# A helical minibinder against a conjugal transfer protein

The starting design is a 71-residue minibinder that lays two helices and their connecting loop against a conjugal transfer protein from Fastidiosibacteraceae.

Target sequence: MKVKYEETTEYKLWQYIQNASSDVILREDFILLDSDRQVTRALNALIKKGKIAKLGYGIYVRLSYSELTGKSYLPNGFVAVAREALTRLGIRWDISEAEKSYNAGESQQVPANPATKILDRFRRTISYRGMELRFE

Starting binder sequence: NEEEKEQILAILKRLAEGYEEMFEEYGNRYFIAKHMETPAGKAAAEALKQELQQGRKIYQQLVLLKRRLEQ

Modelled complex:
Amino acid sequence: MKVKYEETTEYKLWQYIQNASSDVILREDFILLDSDRQVTRALNALIKKGKIAKLGYGIYVRLSYSELTGKSYLPNGFVAVAREALTRLGIRWDISEAEKSYNAGESQQVPANPATKILDRFRRTISYRGMELRFE
Amino acid sequence: NEEEKEQILAILKRLAEGYEEMFEEYGNRYFIAKHMETPAGKAAAEALKQELQQGRKIYQQLVLLKRRLEQ
Repeated sequence: MKVKYEETTEYKLWQYIQNASSDVILREDFILLDSDRQVTRALNALIKKGKIAKLGYGIYVRLSYSELTGKSYLPNGFVAVAREALTRLGIRWDISEAEKSYNAGESQQVPANPATKILDRFRRTISYRGMELRFE
Repeated sequence: NEEEKEQILAILKRLAEGYEEMFEEYGNRYFIAKHMETPAGKAAAEALKQELQQGRKIYQQLVLLKRRLEQ
């Protein structure tokens, strides 16, 4: 009996991702779905289709598709999804010193691309289309 | 006519690219501002929220116009 597309690992991953309440997708969310190899192939297929992007080892983001441009884009901003990924991984973090200075009235410059203060051990790179989450 | 239609579609695409860039940039800035505790930070977050809401409304109108041109 041949495998229907609706029974593939790729389809099942995409159904989960479409119904997720967050744009942050972690590889560990799929540990019981299929073998590591099949999950990797499915994730790579979704990346190739522009439905998700890889931010770092085991970290992905759901993209929005534009019928106007024919391209996918990040709907809510990179720092937001990157910090949410840290939270979901159990990594404690805090706003940058630049953000704290602005919040305290000690600076009049709104931070454009603030670093993130890491409070736990975390060695992975998180990046998207030339942007990289900076740590302080 | 067909030439005017293609010119309008090209303009819609350029506008959409601009709004998509704004969504990413302003989304970042909104996230930063929304957890600030000062009145100035809260005002900045509200202004960014309003800009994003307005931009998404306009973006949806571009989608609808594209679909109408392709009927």

Binder helix 1 runs along the target, with Glu20 hydrogen bonding to target Ser66 and Thr69, Glu24 and Asn28 reaching the backbone of target Leu74, Phe78 and Val79, and Phe31 resting on target Val79, Ala80 and Arg83. The binder loop meets the target helix carrying Glu99, Tyr102 and Asn103, while binder helix 2 covers target Glu67 and Leu68.

All structures and binding outcomes here are computational predictions, with no experimental measurement behind them. Each variant is built on and compared with the current lead, the best design up to that point.

## The binder loop and the end of helix 1

With p.Glu37Thr, predicted binding is improved. In the binder loop, Glu37 lies against target Asn103 and hydrogen bonds to it through the backbone. Threonine keeps both interactions and adds a side-chain hydrogen bond, probably because its hydroxyl sits close to the main chain, within easy reach of the asparagine amide. This variant becomes the current lead.

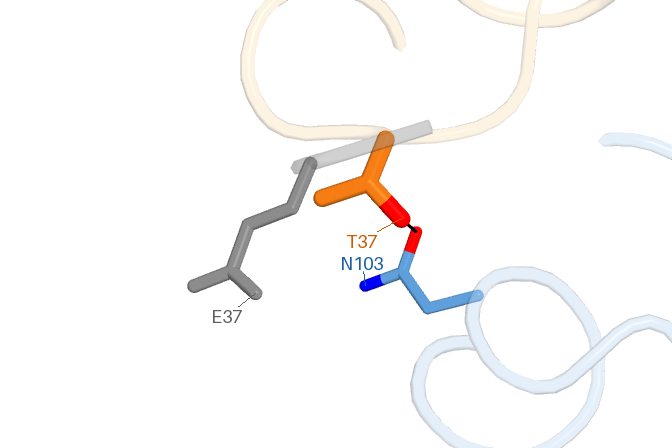
The p.Glu37Thr swap beside target Asn103, with the old side chain in gray, the new one in orange and target residues in blue. Dashes in these pictures mark polar contacts in a single prediction; the text counts only contacts that most of the models share.

The swap p.Arg29Asn reduces predicted binding. Arg29, on binder helix 1, only grazes target Ala112, and asparagine finds no stable partner. Nearby, binder Ile32 gains target Pro111, but binder Met36 leaves target Glu99 and binder Thr37 loses its hydrogen bonds to target Asn103. Asparagine is less comfortable in a helix than arginine, which may contribute. The lead keeps Arg29.

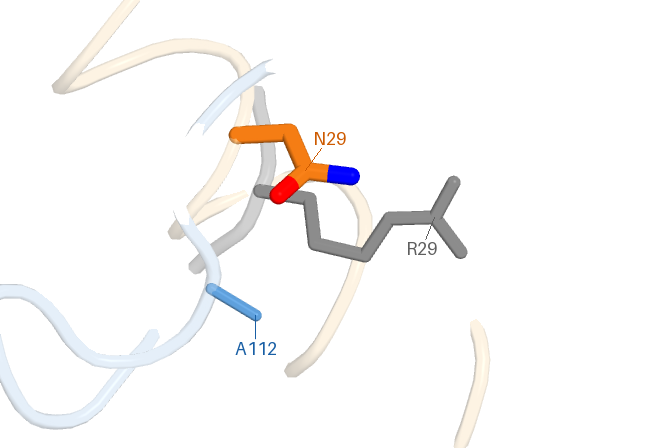
Binder position 29 in p.Arg29Asn, shown with target Ala112.

For p.Lys13Thr + p.Ile32Gln + p.Met36His, predicted binding is greatly reduced. In the lead, binder Lys13 touches target Thr69, Ile32 lies on target Glu99 and Pro114, and Met36 lies on target Glu99, Tyr102 and Asn103. The variant cannot be placed reliably on the target, so its contacts are unknown. Making two neighboring nonpolar side chains polar is a plausible cause, though no single swap is isolated. All three are discarded.

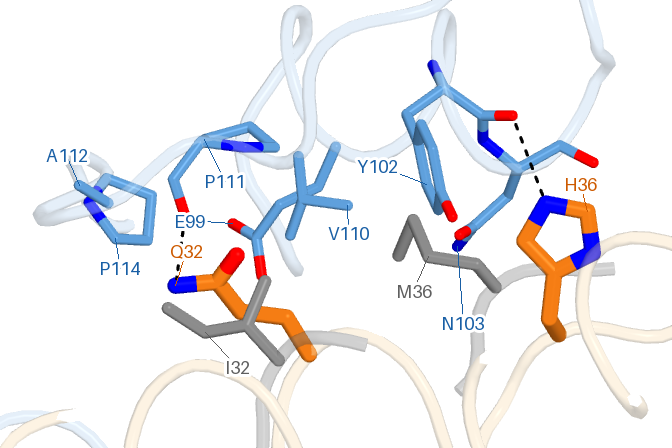
The p.Ile32Gln and p.Met36His swaps amid target Glu99, Tyr102, Asn103, Val110, Pro111, Ala112 and Pro114.

Predicted binding is essentially unchanged by p.Ala33Val, which is not adopted. Ala33 of binder helix 1 just brushes target Val110, whereas the larger valine settles against both Val110 and Tyr102. Meanwhile binder Met36 and Thr37 lose the same contacts as with Asn29. The new packing may offset those losses, or they may matter little.

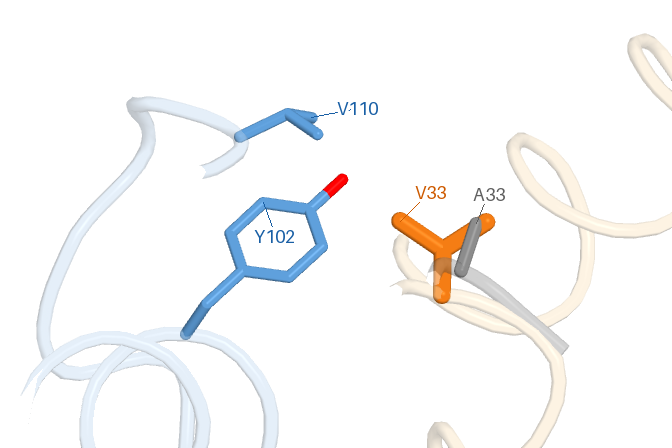
The p.Ala33Val swap next to target Tyr102 and Val110.

Introducing p.His35Gln improves predicted binding. His35, at the end of binder helix 1, makes only a glancing contact with target Asn103. Glutamine instead hydrogen bonds to target Arg83, a natural pairing of an amide oxygen with a guanidinium donor. That bond appears to outweigh the lost contact between binder Met36 and target Asn103, and Gln35 joins the lead.

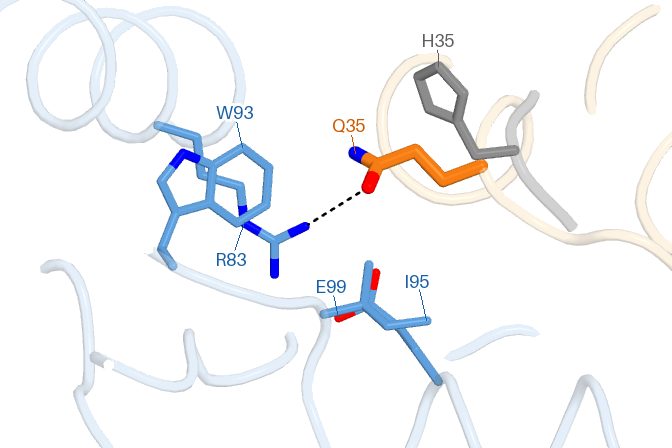
The p.His35Gln swap with target Arg83, Trp93, Ile95 and Glu99.

## Helix 1 and the target surface from Ser66 to Arg83

Combining p.Glu20Met + p.Phe23Val + p.Gly41Leu reduces predicted binding. Binder Met20 lies against target Thr69 and Tyr73 but cannot reproduce glutamate's hydrogen bonds to target Ser66 and Thr69. Binder position 23 trades an aromatic contact with target Tyr73 for a valine contact with target Pro75. On binder helix 2, Leu41 presses against target Tyr102, where glycine offered a backbone hydrogen bond. Binder Glu24 also loses its bond to target Tyr128. Giving up polar interactions for nonpolar ones may explain the result, but the swaps cannot be judged separately, and none is kept.

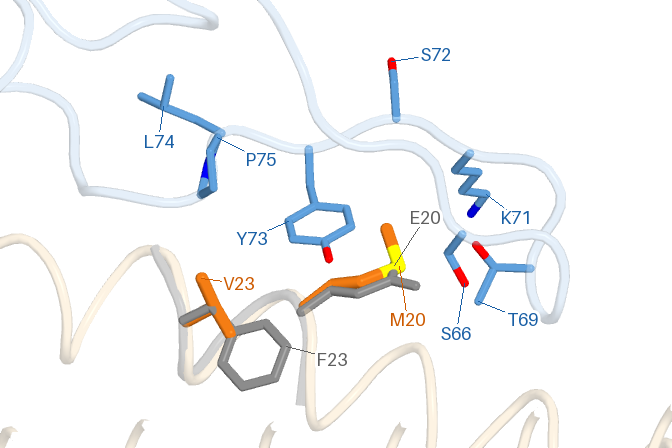
The p.Glu20Met and p.Phe23Val swaps along target Ser66, Thr69, Tyr73, Leu74 and Pro75.

Predicted binding is improved with p.Phe31Tyr, giving a new lead. Either ring at binder position 31 covers target Val79, Ala80 and Arg83, and the added hydroxyl makes no identified hydrogen bond. Binder Glu24 gains a contact with target Tyr73. Tyrosine may suit a partly exposed patch beside an arginine, but the contacts do not clearly explain the gain.

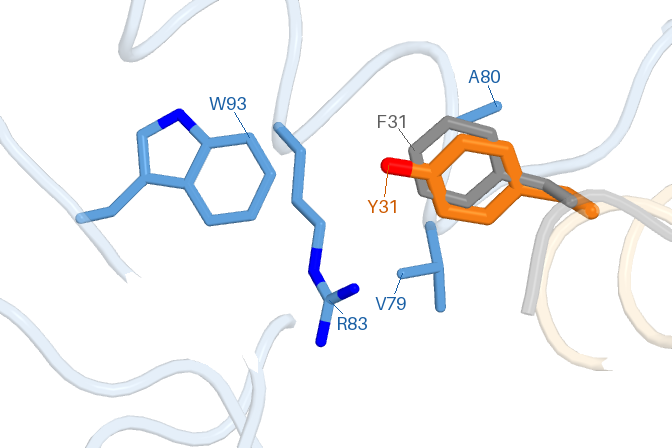
The p.Phe31Tyr swap against target Val79, Ala80, Arg83 and Trp93.

With p.Ala16Gly + p.Glu20Asp + p.Met36Leu, predicted binding is greatly improved. Binder Ala16 rests on target Leu68, while glycine only skims that loop. Binder Asp20 keeps the hydrogen bonds to target Ser66 and Thr69 with a shorter side chain. Binder Leu36 stays on target Glu99 and Tyr102 and exchanges Asn103 for Pro111.

Elsewhere, binder Arg56 gains a hydrogen bond to target Tyr73, and binder Tyr59 gains one to the backbone of target Glu67. Some contacts disappear, including binder Lys13 with target Thr69 and the bond from binder Thr38 to target Tyr102. Smaller residues at 16 and 20 may let the helices seat more snugly, although this variant cannot assign credit. All three swaps enter the lead.

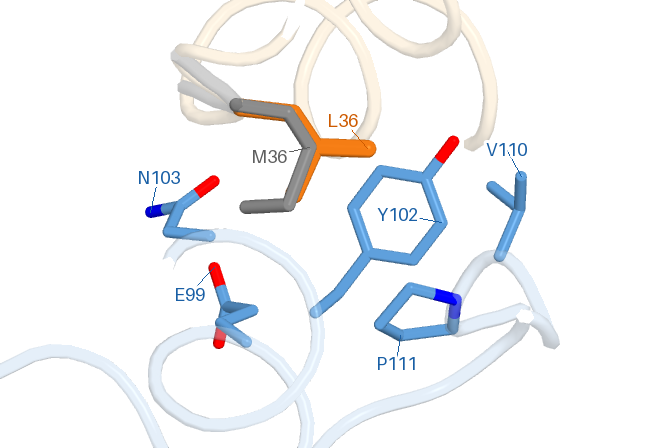
The p.Met36Leu swap among target Glu99, Tyr102, Asn103, Val110 and Pro111.

The variant p.Asn28Ser + p.Tyr31Glu + p.Thr37Lys has reduced predicted binding and is set aside. Binder Ser28 bonds to the backbone of target Ala112 instead of Phe78 and Val79. Binder Glu31 touches target Asn76 and Ala80, leaving Val79 and Arg83, with no salt bridge to the arginine despite its charge. Binder Lys37 has no lasting contact where threonine held target Asn103. Binder Arg29 picks up target Val110 and Ala112, but binder Glu24 loses target Tyr128. Several of these changes could contribute to the decline.

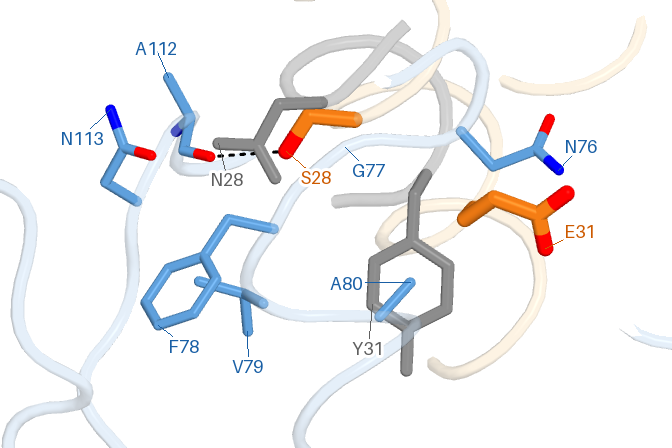
The p.Asn28Ser and p.Tyr31Glu swaps near target Asn76, Gly77, Phe78, Val79, Ala80 and Ala112.

On its own, p.Glu24Val reduces predicted binding. In the lead, binder Glu24 lies against target Tyr73, Leu74 and Tyr128, hydrogen bonds to Tyr128 and the Leu74 backbone, and forms a salt bridge with target Arg129. Valine retains only the Tyr73 contact. The site seems to need glutamate's reach and carboxylate, so Glu24 stays.

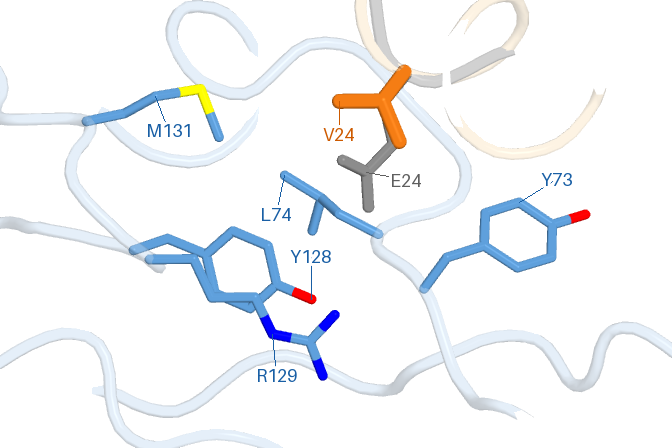
The p.Glu24Val swap facing target Tyr73, Leu74, Tyr128, Arg129 and Met131.

Predicted binding is greatly reduced by p.Tyr31Leu. Like glutamate at this binder position, leucine contacts target Asn76 and Ala80 and gives up Val79 and Arg83. Binder Ile32 moves onto target Val79, while binder Leu36 slips from target Pro111 to Val110. Nonpolar character alone is apparently insufficient, and a broad, flat ring seems necessary to span the patch. The lead retains Tyr31.

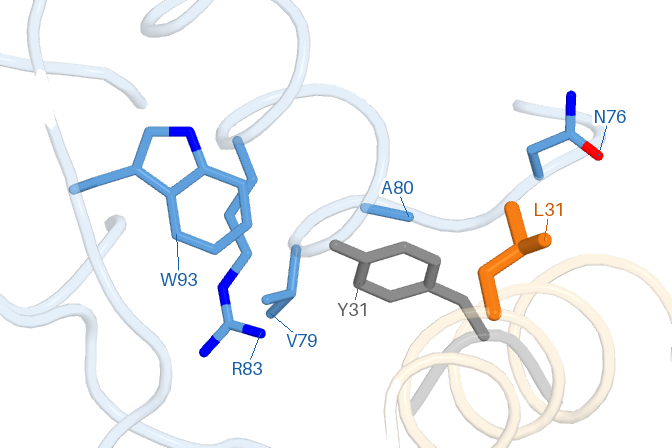
The p.Tyr31Leu swap with target Asn76, Val79, Ala80, Arg83 and Trp93.

## Contacts across both helices and the loop

Under p.Gly27Asp + p.Tyr31Arg + p.Leu62Pro, predicted binding is sharply reduced. No dependable bound arrangement emerges, so explanations rest on the lead's structure. Binder Gly27 passes close to target Pro75, Asn76 and Gly77, where aspartate may not fit. Arginine at binder position 31 would put positive charge beside target Arg83. Proline probably distorts binder helix 2 where Leu62 meets target Leu68. Any of these could be responsible, and none is carried forward.

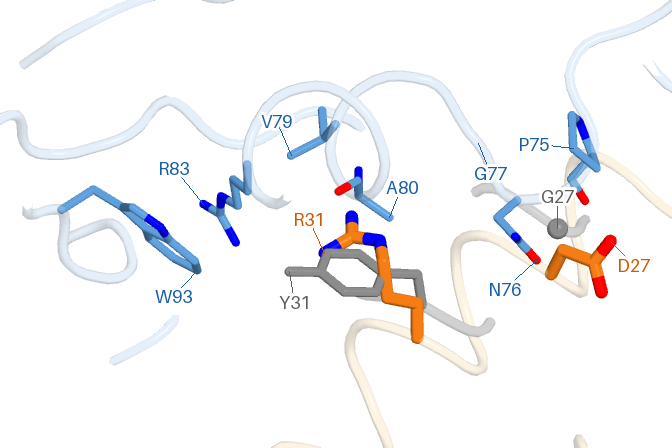
The p.Tyr31Arg and p.Gly27Asp swaps near target Pro75, Asn76, Gly77, Val79, Ala80 and Arg83.

The reversion p.Leu36Met leaves predicted binding about unchanged. Methionine in the binder loop keeps target Glu99 and Tyr102 but loses Pro111, while binder Ile32 gains target Val79. Either nonpolar residue serves, which suggests that the earlier large gain owes more to Gly16, Asp20 or both. Leu36 remains in the lead.

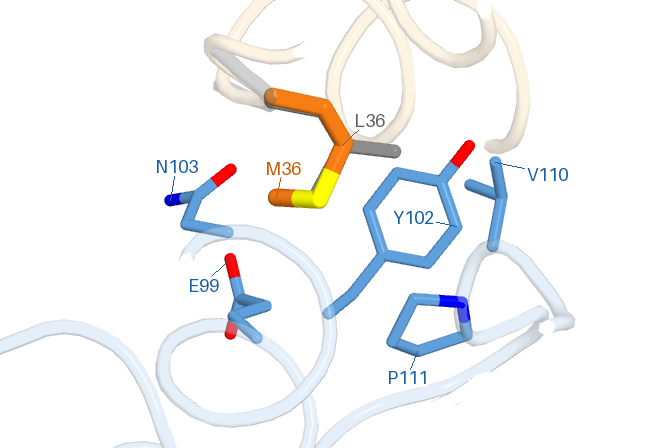
The p.Leu36Met swap beside target Glu99, Tyr102, Asn103, Val110 and Pro111.

For p.Asp20Gln + p.Glu24Lys + p.Ala40Val, predicted binding is strongly reduced. The variant has no trustworthy position on the target. It removes the binder carboxylate that engages target Ser66 and Thr69, and reverses the charge facing target Arg129. It also enlarges Ala40 of binder helix 2, which lightly touches target Tyr102. Losing both acidic anchors is a likely cause, though the swaps are not separated. The lead is retained.

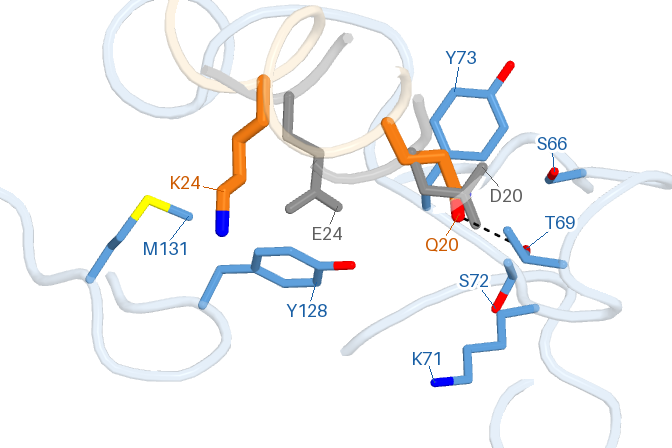
The p.Asp20Gln and p.Glu24Lys swaps with target Ser66, Thr69, Tyr73 and Tyr128.

With p.Tyr59Arg, predicted binding is roughly unchanged. Tyr59 of binder helix 2 lies on target Leu68 and hydrogen bonds to target Ser66 and the backbone of Glu67 and Leu68. Arginine keeps the Leu68 packing but bonds to target Tyr73, which binder Arg56 releases. A long side chain covering Leu68 may matter more than the particular bonds. The swap is not taken up.

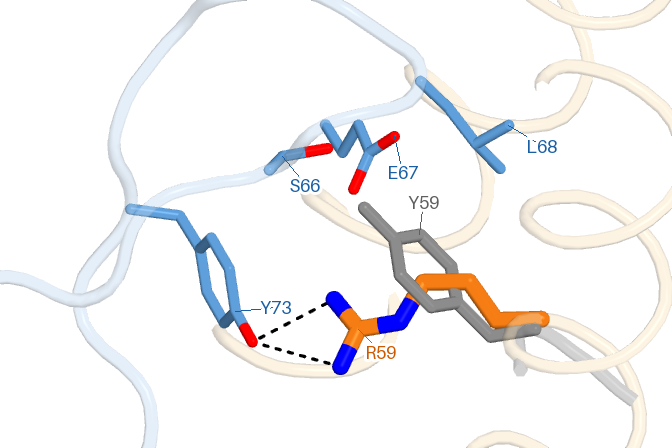
The p.Tyr59Arg swap near target Ser66, Glu67, Leu68 and Tyr73.

Predicted binding is effectively unchanged with p.Asn28His. Binder Asn28 lies against target Gly77 and Val79 and bonds to the backbone of Phe78 and Val79. Histidine instead bonds to the backbone of target Ala112 and rests on target Pro114. The new contacts seem to substitute for the old, and the lead keeps Asn28.

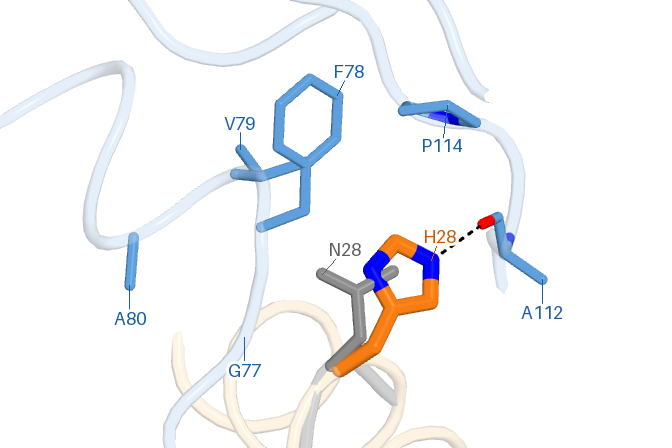
The p.Asn28His swap between target Gly77, Phe78 and Val79 and target Ala112 and Pro114.

## The interface as a whole

The best design carries p.Ala16Gly + p.Glu20Asp + p.Phe31Tyr + p.His35Gln + p.Met36Leu + p.Glu37Thr. Its predicted binding is greatly improved over the start, and its interface is modelled with confidence.

Final binder sequence: NEEEKEQILAILKRLGEGYDEMFEEYGNRYYIAKQLTTPAGKAAAEALKQELQQGRKIYQQLVLLKRRLEQ

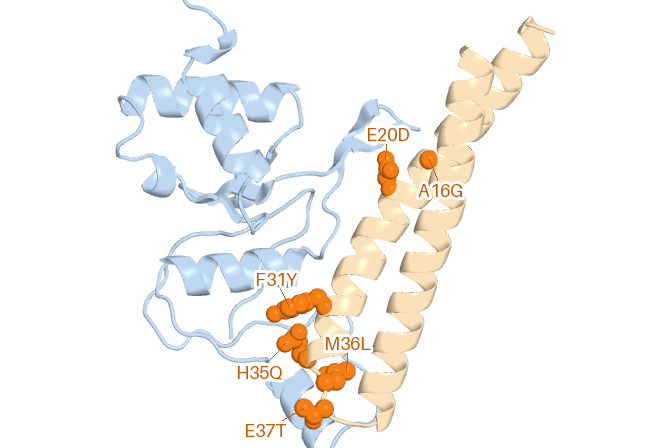
The whole final complex, with the target in pale blue, the binder in pale orange and side chains that differ from the start as orange spheres.

On binder helix 1, the predictions favor an aromatic ring at 31, preferably tyrosine, across target Val79, Ala80 and Arg83, and glutamate at 24, facing target Tyr128 and Arg129. They also favor a carboxylate at 20 for target Ser66 and Thr69, with Asp20 and Gly16 supported only in combination. Around the binder loop, they favor glutamine at 35, leucine or methionine at 36 against target Tyr102, and threonine at 37 for target Asn103. Binder helix 2 covers target Leu68 through positions 59, 62, 63 and 66, with tyrosine or arginine acceptable at 59. Binder position 28 accepts asparagine or histidine.

The predictions argue against leucine at binder position 31, valine at 24 and asparagine at 29. With less certainty, because these swaps appear only in groups, they also discourage charge at 31, lysine at 24 or 37, polar residues at 32 and 36, a bulkier residue at 27, and proline within helix 2.